Mutating a minibinder against a Lactobacillaceae universal stress protein

The binder covers a helical stretch of this universal stress protein from Lactobacillaceae, where leucine, valine and proline side chains lie beside glutamates, and it reaches onto nearby loops.

Target sequence: MPSRYTNILVPVDSSDAAQAAFTEAVNIAQRHQANLTALYVVDDSAYHTPALDPVLSELLDAEAAHAKDAMRQRQQFVATTSAPNLKTEISYGIPKHTIEDYAKQHPEIDLIVLGATGTNSPHRVAVGSTTSYVVDHAPCNVIVIR

Starting binder, 87 residues: MSEERRRVLRAVEAARAIARGLPGRRIEELSDEEAEEVVEALEEIAANGMSAGTFRRILEEEFPDEEERREVARLLLQILAAWAARR

The predicted pose of the binder on its target:
């Protein structure tokens, strides 16, 4: 039987693979009239290295500023489509754990759409560690976009 | 050029050299040796007492285009995160 998705999570970063995943997630949301949440995780795993604090703080601030602009652009794009309005979230943490935790804390999410880590090679064979982890631990269906 | 500026540019050039060598690889696949020059350069910056404001000012002066500056900062952060994940 075909299923109808109602709440879609699309984790994003600045990669082309994440953008392709986002574009497909919007298409699915249009088709199902599903709510769509884009989650940008700022990777702060190096933050516990105090010797780097001044430099790391500035690098994290720059990444967060980029995330805000990118999410605003995504909201503007979705507003031109028939999909419901895009909800955006920016979180700090280890990406794979943050995505897993978010999905478990929001049990209404019934689909996660992910990009595979892409390469410039036409013979791509690797799936990123974040994507592999989420596929193994997600509480719902996962689609991986190549 | 100042010592502070030289240290920042060393870190950025090391990171850009890594990025030029990455086609076909994920940044998380960097070896400890590949990431080490960037990490050492950033540690030297911090060890010499550079404030976050000075680091920002130098990046703004060297990379006045905001999008390029953010890409440089993101690259540095990605390399640090990949290195830290193996520690």
């Amino acid at each position: 039987m075909p299923s109808r998705y109602t709440n879609i999570l699309v984790p994003v970063d600045s990669s082309d693979a994440a953008q392709a995943a986002f574009t497909e997630a919007v298409n699915i949301a249009q088709r199902h009239q599903a709510n769509l949440t884009a989650l940008y995780v700022v990777d702060d795993s190096a933050y516990h290295t105090p010797a780097l604090d001044p430099v790391l703080s500035e690098l994290l601030d720059a990444e967060a500023a980029h995330a805000k602009d990118a999410m605003r652009q995504r909201q503007q794009f979705v507003a031109t489509t028939s999909a419901p309005n895009l909800k955006t979230e920016i979180s700090y943490g280890i990406p794979k754990h943050t995505i897993e935790d978010y999905a478990k804390q929001h049990p209404e999410i019934d689909l996660i759409v992910l990009g595979a880590t892409g390469t410039n090679s036409p013979h791509r064979v690797a799936v990123g560690s974040t994507t592999s982890y989420v596929v193994d631990h997600a509480p719902c269906n996962v689609i991986v976009i190549r | 050029m100042s010592e502070e500026r030289r240290r920042v540019l060393r870190a950025v050039e090391a990171a850009r050299a890594i990025a030029r060598g990455l086609p076909g690889r994920r940044i998380e696949e960097l070896s400890d040796e590949e990431a080490e020059e960037v990490v050492e350069a950033l540690e030297e910056i911090a060890a010499n007492g550079m404030s976050a404001g000075t680091f920002r000012r130098i990046l703004e002066e060297e990379f006045p285009d905001e999008e390029e500056r953010r890409e440089v900062a993101r690259l540095l952060l990605q390399i640090l995160a990949a290195w830290a994940a193996r520690r």

All structures and outcomes here are computed, with each mutation's effect inferred from a prediction and never measured. Every round mutates the parent, the best binder so far. Residues belong to the binder unless assigned to the target.

Round 1. Isoleucine goes in place of Ala46, tryptophan of Phe55, tyrosine of Leu77 and proline of Leu80. Phe55 rests on the target's Val55, Glu58 and Leu59, and Leu77 on the target's Leu59, Leu60 and Glu63; the others make only glancing contact. Predicted binding is greatly reduced, with no reliable placement of the binder. Larger rings may crowd the interface and proline may disrupt helix 4, but the effects cannot be separated.

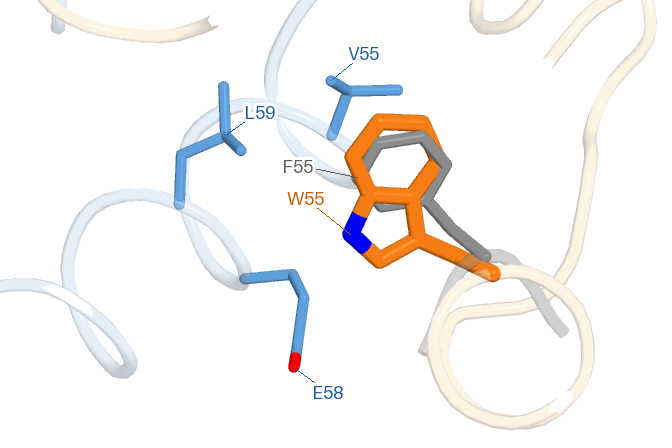
Tryptophan in place of Phe55 (old side chain gray, new orange), overlaid on the parent's pose by the target's Val55, Glu58 and Leu59 (blue). Only one of the repeated predictions is pictured each time, with dashes for its possible hydrogen bonds; the description keeps to bonds found in a majority of the models.

Round 2. Histidine in place of Arg56, which forms a salt bridge with the target's Glu58, accompanies tyrosine in place of Leu76, which lies against the target's Leu59. The pair is computed to be highly unfavorable, and the binding mode becomes uncertain. Histidine, short and mostly neutral, probably cannot sustain the bridge, though tyrosine may also fit poorly.

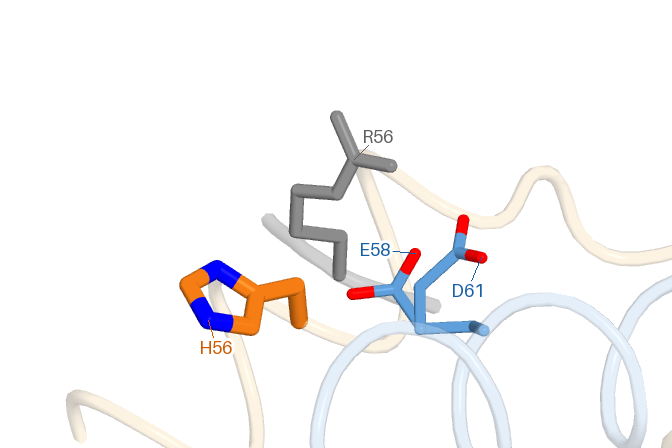
Histidine in place of Arg56, overlaid on the parent's pose by the target's Glu58 and Asp61.

Round 3. Arginine is tried in place of Leu42, which grazes the target's Leu52 and Val55. This is predicted to destabilize the complex severely, and no dependable arrangement emerges. The likely cost is a charge in nonpolar surroundings.

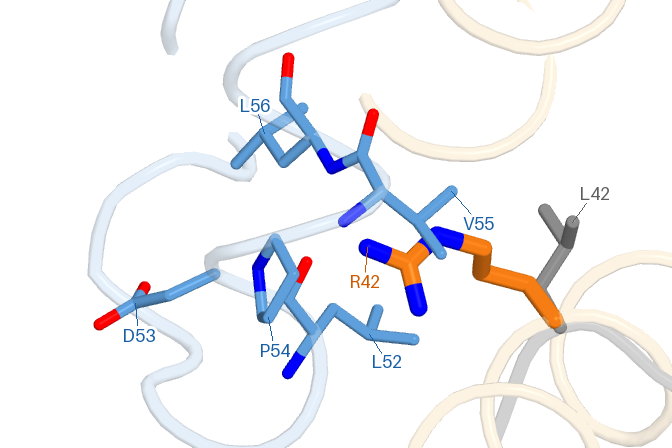
Arginine in place of Leu42, overlaid on the parent's pose by the target's Leu52 and Val55.

Round 4. The only mutation is leucine in place of Arg56, the salt-bridge partner of the target's Glu58. It is expected to reduce affinity sharply, leaving the docking unresolved. Leucine offers packing but no charge, which suggests that the ion pair matters.

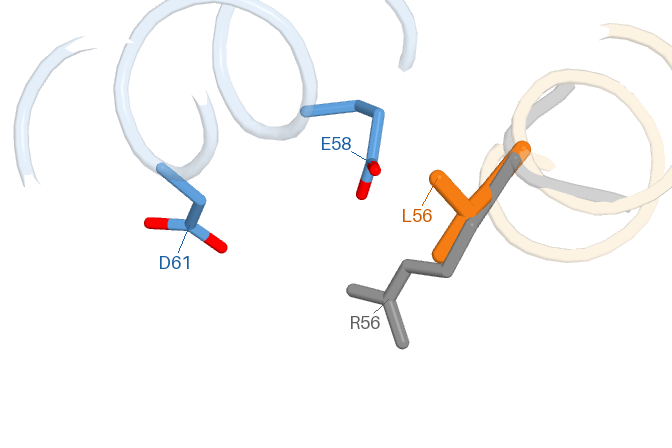
Leucine in place of Arg56, overlaid on the parent's pose by the target's Glu58 and Asp61.

Round 5. Arginine in place of Leu42 returns, with serine in place of Ala46, lysine of Leu77 and asparagine of Ala81. The first two sites skim the target's Leu52, Leu77 covers the target's Leu59 and Leu60, and Ala81 meets the target's Asp43. The set is predicted to be very harmful and yields no trustworthy complex. Arg42 had that effect alone, so little is learned about the other three.

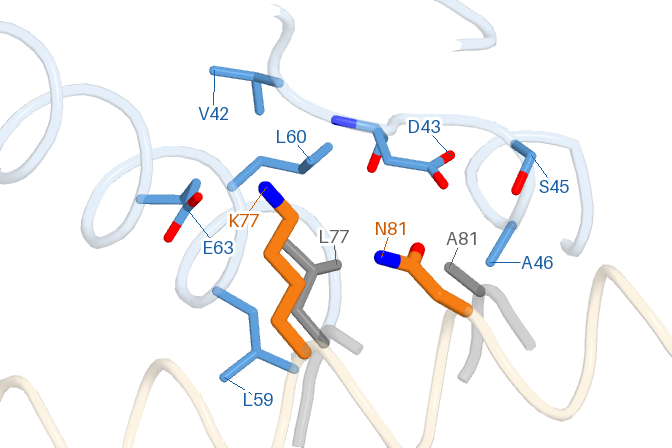
Lysine in place of Leu77 and asparagine of Ala81, overlaid on the parent's pose by the target's Asp43, Leu59, Leu60 and Glu63.

Round 6. Valine goes in place of both Leu77, seated on the target's Leu59 and Leu60, and Leu80, which brushes the target's Leu52, Leu56 and Leu59. Predicted binding is much reduced, and the binder's position is unclear. Valine is shorter and less suited to helices, so being hydrophobic may not suffice.

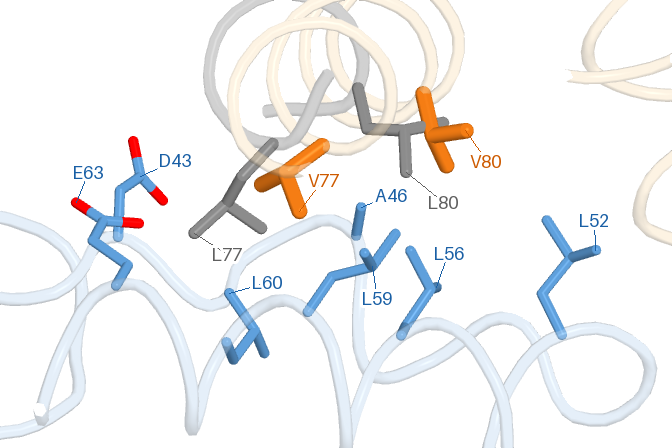
Valines in place of Leu77 and Leu80, with the target's Leu52, Leu56, Leu59 and Leu60.

Round 7. Tryptophan stands in place of Ala46, which lightly touches the target's Ala51 and Leu52. The mutation is computed to be unfavorable, with no convincing fit. There may be too little room for an indole ring.

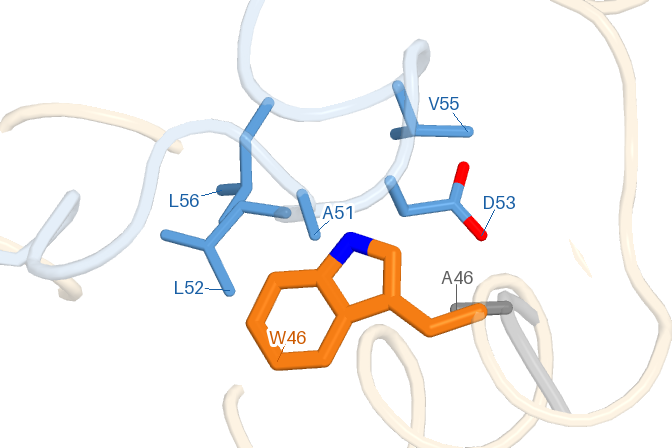
Tryptophan in place of Ala46, with the target's Ala51, Leu52 and Val55.

Round 8. Arginine in place of Glu43, which lies on the target's Leu52, comes with glutamine in place of Leu77, over the target's Leu59 and Leu60. Together they are expected to reduce affinity greatly, and the pose is no longer reliable. A polar amide plausibly makes a poor cover for leucines, although the charge reversal could contribute. The starting design is still the parent.

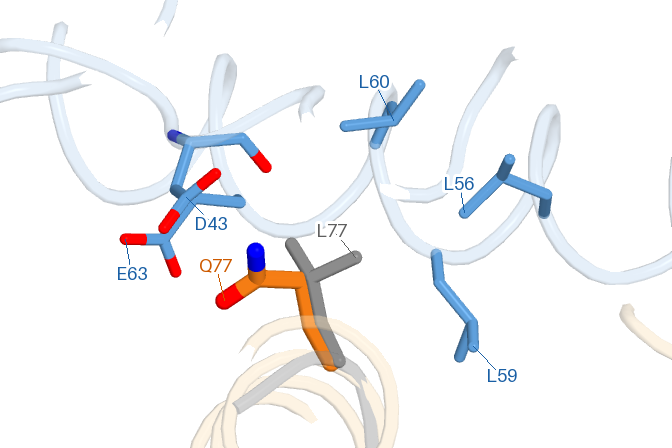
Glutamine in place of Leu77, overlaid on the parent's pose by the target's Leu59, Leu60 and Glu63.

Round 9. Arginine is put in place of Ala73, which only just reaches the target's Leu59 and Ala62. Predicted binding is improved, and this becomes the parent. Arg73 packs against both residues, its long aliphatic stem probably filling space that alanine left open. That appears to outweigh the loss of Arg70's salt bridge to the target's Asp69, and of Arg74's packing on the target's Ser14 and hydrogen bond to the target's His66.

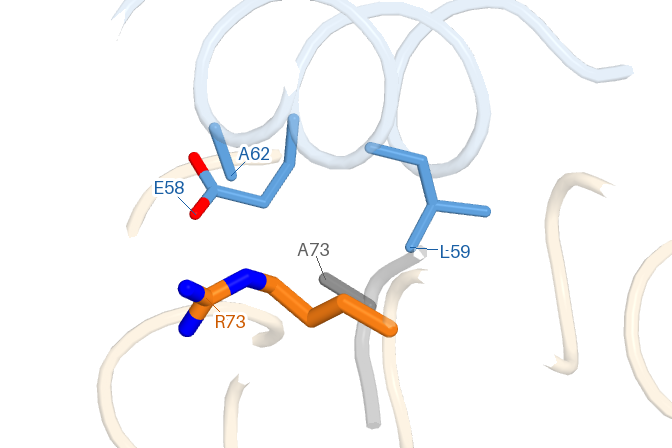
Arginine in place of Ala73, with the target's Glu58, Leu59 and Ala62.

Round 10. Aspartate goes in place of two loop residues: Glu29, which has no lasting target contact, and Ser51, which grazes the target's Pro54. The pair is predicted to be helpful and is carried forward. Neither site gains a contact; Arg74 recovers a hydrogen bond to the target's Ser14, while Ala52 stops packing on the target's Pro54. These shifts do not clearly explain the gain, though Asp51 might cap helix 3.

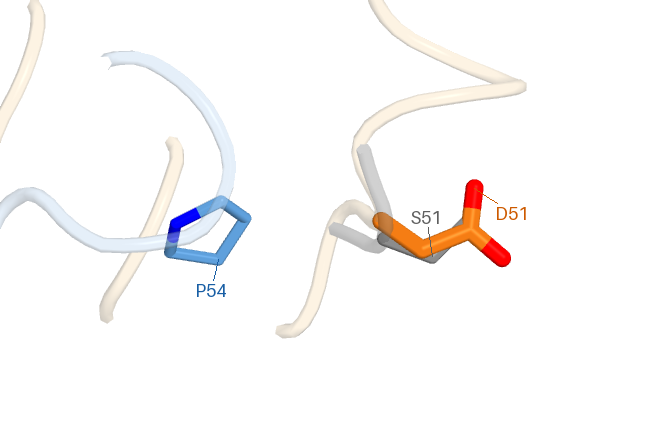
Aspartate in place of Ser51, with the target's Pro54.

Round 11. Tyrosine goes in place of both Arg26 and Ala52, asparagine of Arg56 and leucine of Arg70. Arg26 skims the target's loop around Gly128, Ala52 skims the target's Pro54 and Glu58, Arg56 pairs with that glutamate, and Arg70 rests on the target's His66. The combination is predicted to destabilize the complex strongly, leaving no credible docking. Losing Arg56 could suffice, judging by round 4.

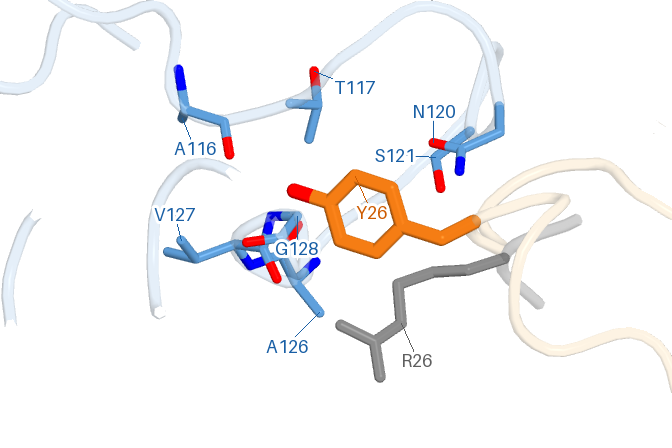
Tyrosine in place of Arg26, overlaid on the parent's pose by the target's Thr117, Asn120 and Gly128.

Round 12. Valine in place of Asp51, at the edge of the target's Pro54, joins arginine in place of Phe55, which covers the target's Val55, Glu58 and Leu59. This is computed to be very unfavorable, and the binder finds no well-defined position. Despite the nearby glutamate, arginine probably cannot replace the ring's nonpolar packing; Val51 may share the blame.

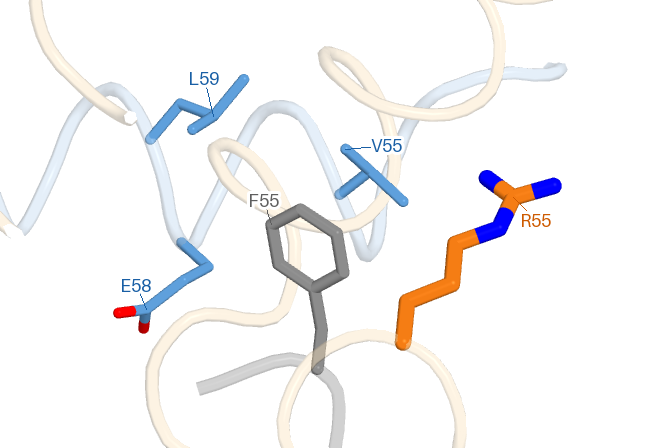
Arginine in place of Phe55, overlaid on the parent's pose by the target's Val55, Glu58 and Leu59.

Round 13. Methionine goes in place of Arg26, leucine of Ile27, valine of Glu43 and aspartate of Arg70. Arg26 brushes the target's loop around Gly128, Ile27 packs and makes a backbone hydrogen bond with the target's Asn120, Glu43 meets the target's Leu52, and Arg70 the target's His66. The set is expected to enhance affinity, and all four are kept.

Met26 packs on the target's Gly128 and Val43 on the target's Ala51 and Leu52, while Leu27 and Asp70 hold no steady contact. Arg73 and Arg74 gain salt bridges to the target's Glu58 and Glu63, respectively, and Ala52 returns to the target's Pro54, though Arg74 loses its bond to the target's Ser14. Better nonpolar matching and charge pairing may both help, but no mutation can be singled out.

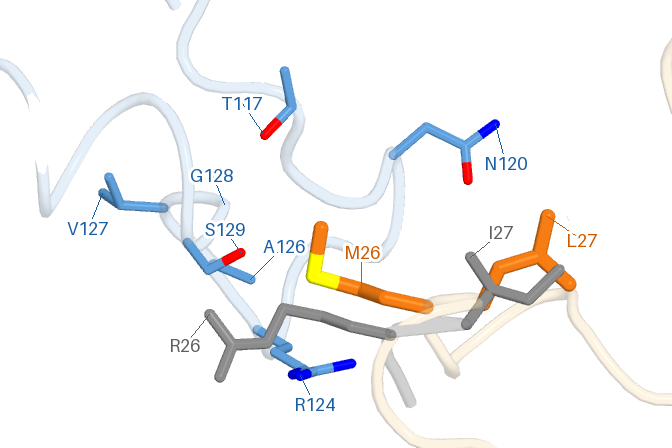
Methionine in place of Arg26 and leucine of Ile27, with the target's Thr117, Asn120 and Gly128.

Round 14. Leucine is tried in place of Ile45, phenylalanine of Met50, isoleucine of Ala81 and alanine of Trp83. The old residues touch, in order, the target's Val55, Pro54 (faintly), Asp43 and Thr49. Predicted binding is reduced, so the parent stays. Phe50 reaches the target's Val55 and Ile81 adds the target's Ala46, but Leu45 loosens, Ala83 leaves the target's Thr49, and Glu28 loses a hydrogen bond to the target's Ser129 backbone. The new packing apparently fails to repay such losses.

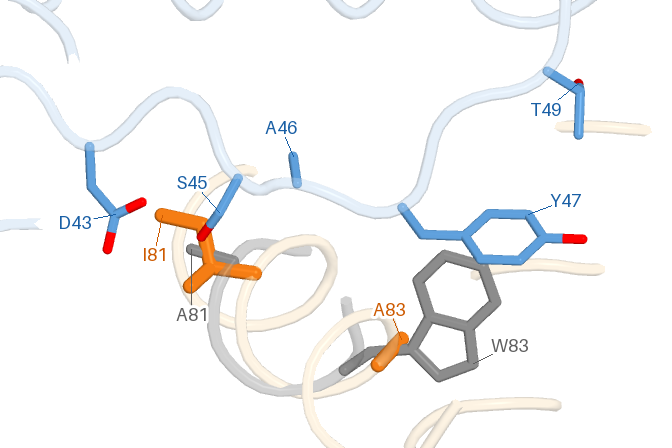
Isoleucine in place of Ala81 and alanine of Trp83, with the target's Asp43, Ala46, Tyr47 and Thr49.

Round 15. Phenylalanine is placed alone in place of Asp51, which makes slight contact with the target's Pro54. It is predicted to be highly harmful, with no dependable binding mode. So slight a contact does not explain this; the loop may need a small polar residue to keep its shape.

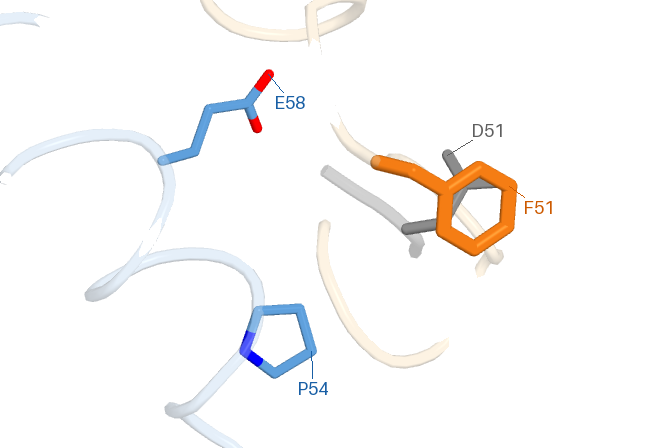
Phenylalanine in place of Asp51, with the target's Pro54 and Glu58.

Round 16. Glutamate goes in place of Asp29, leucine of Ala46, lysine of Leu76 and serine of Ala85. Ala46 now packs on the target's Pro54 and Leu76 on the target's Leu59, while Asp29 and Ala85 graze the target's Arg124 and Ser45. A large reduction in affinity is expected, and the placement is uncertain. Bulk at 46 and charge at 76 are plausible causes, neither isolated here.

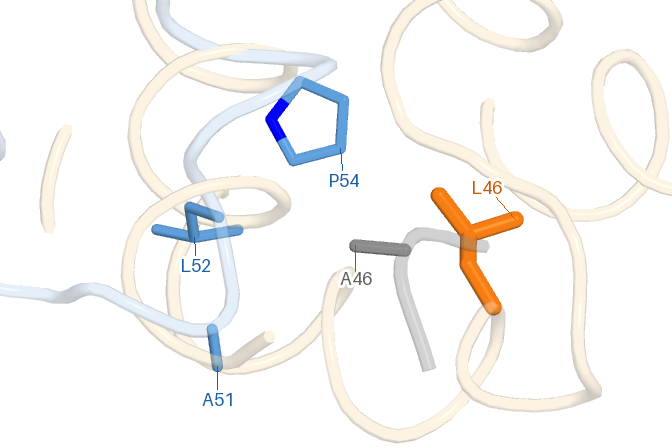
Leucine in place of Ala46, overlaid on the parent's pose by the target's Ala51, Leu52 and Pro54.

Round 17. Valine in place of Ile45, which sits on the target's Val55, is paired with leucine in place of Ala82, which has no steady target contact. The mutations are predicted to stabilize the complex and pass into the parent. Val45 keeps its contact and Leu82 makes none. Elsewhere, Met26 gains the target's Ala126, Glu28 the target's Gly128, and Arg74 a hydrogen bond to the target's Ser14, so the benefit may come indirectly from better seating.

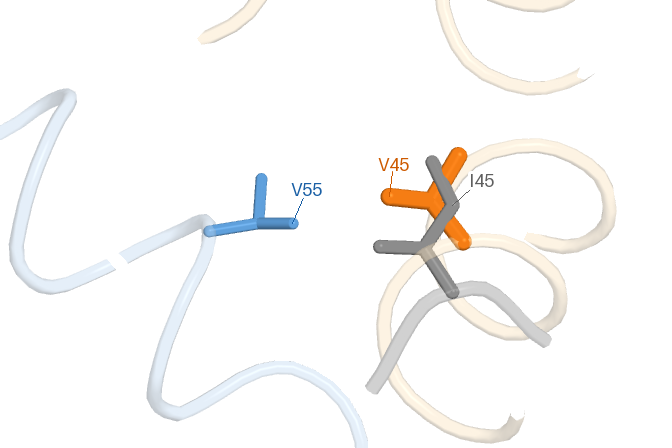
Valine in place of Ile45, with the target's Val55.

Round 18. Tryptophan goes in place of Leu42, now packed on the target's Val55, and histidine in place of Gln78, which lacks a regular target partner. The result is computed to be strongly unfavorable. Trp42 spreads across the target's Leu52, Val55 and Leu59, and His78 hydrogen-bonds to the target's Glu63. However, Met26 loses the target's Ala126, and Glu28 its packing on the target's Gly128 and Ser129. The local gains may come at the expense of the binder's overall fit.

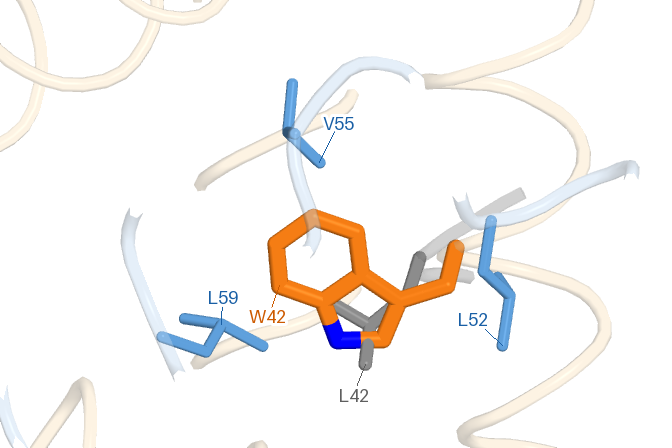
Tryptophan in place of Leu42, with the target's Leu52, Val55 and Leu59.

Round 19. Leucine is put in place of Ala84, which nestles against the target's Ser45 and Ala46. Predicted binding is greatly reduced. The binder shifts, Leu84 retains only the target's Ala46, and Met26 and Glu28 lose contacts with the target's Ala126, Gly128 and Ser129. The larger side chain probably acts as a wedge.

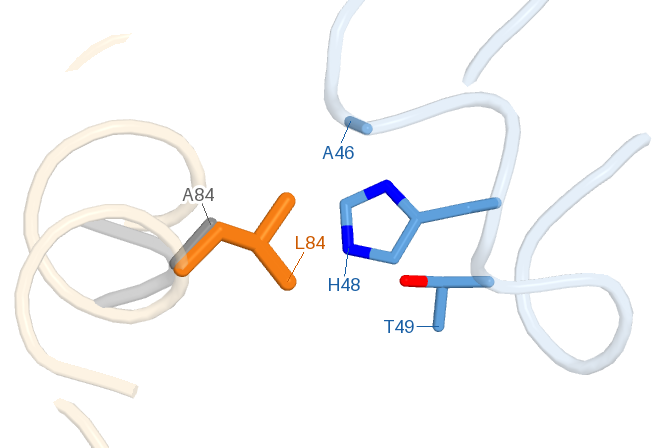
Leucine in place of Ala84, with the parent overlaid on the new pose by the target's Ala46, His48 and Thr49.

The best design overall comes from round 17. It carries Met26, Leu27, Asp29, Val43, Val45, Asp51, Asp70, Arg73 and Leu82, has a confidently modelled interface, and is predicted to bind far better than the start.

Final binder: MSEERRRVLRAVEAARAIARGLPGRMLEDLSDEEAEEVVEALVEVAANGMDAGTFRRILEEEFPDEEERDEVRRLLLQILALWAARR

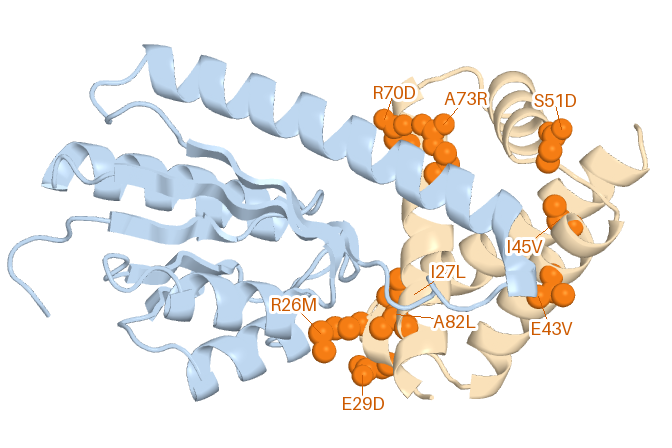
The final complex, with the target pale blue, the binder pale orange and side chains that differ from the start as orange spheres.

The predictions favor a closely fitted nonpolar center. Phe55, Leu76 and Leu77 cover the target's Leu59, while Leu42, Val43, Val45 and Leu80 cover the target's Leu52 and Val55. Beside this patch, they favor arginines at 56 and 73 for the target's Glu58, and at 74 for the target's Glu63. At the edges, Met26 and Glu28 hold the target's loop leading into Ser129, and Trp83 rests on the target's Thr49.

Single mutations argue against arginine at 42, against giving up the charge at 56, and against bulk at 46, 51 and 84, where alanine, aspartate and alanine are favored. The case for keeping 55, 76, 77 and 80 unchanged rests on combined mutations and is less certain. Extra local contact is worth having, in these predictions, when the rest of the binder stays seated.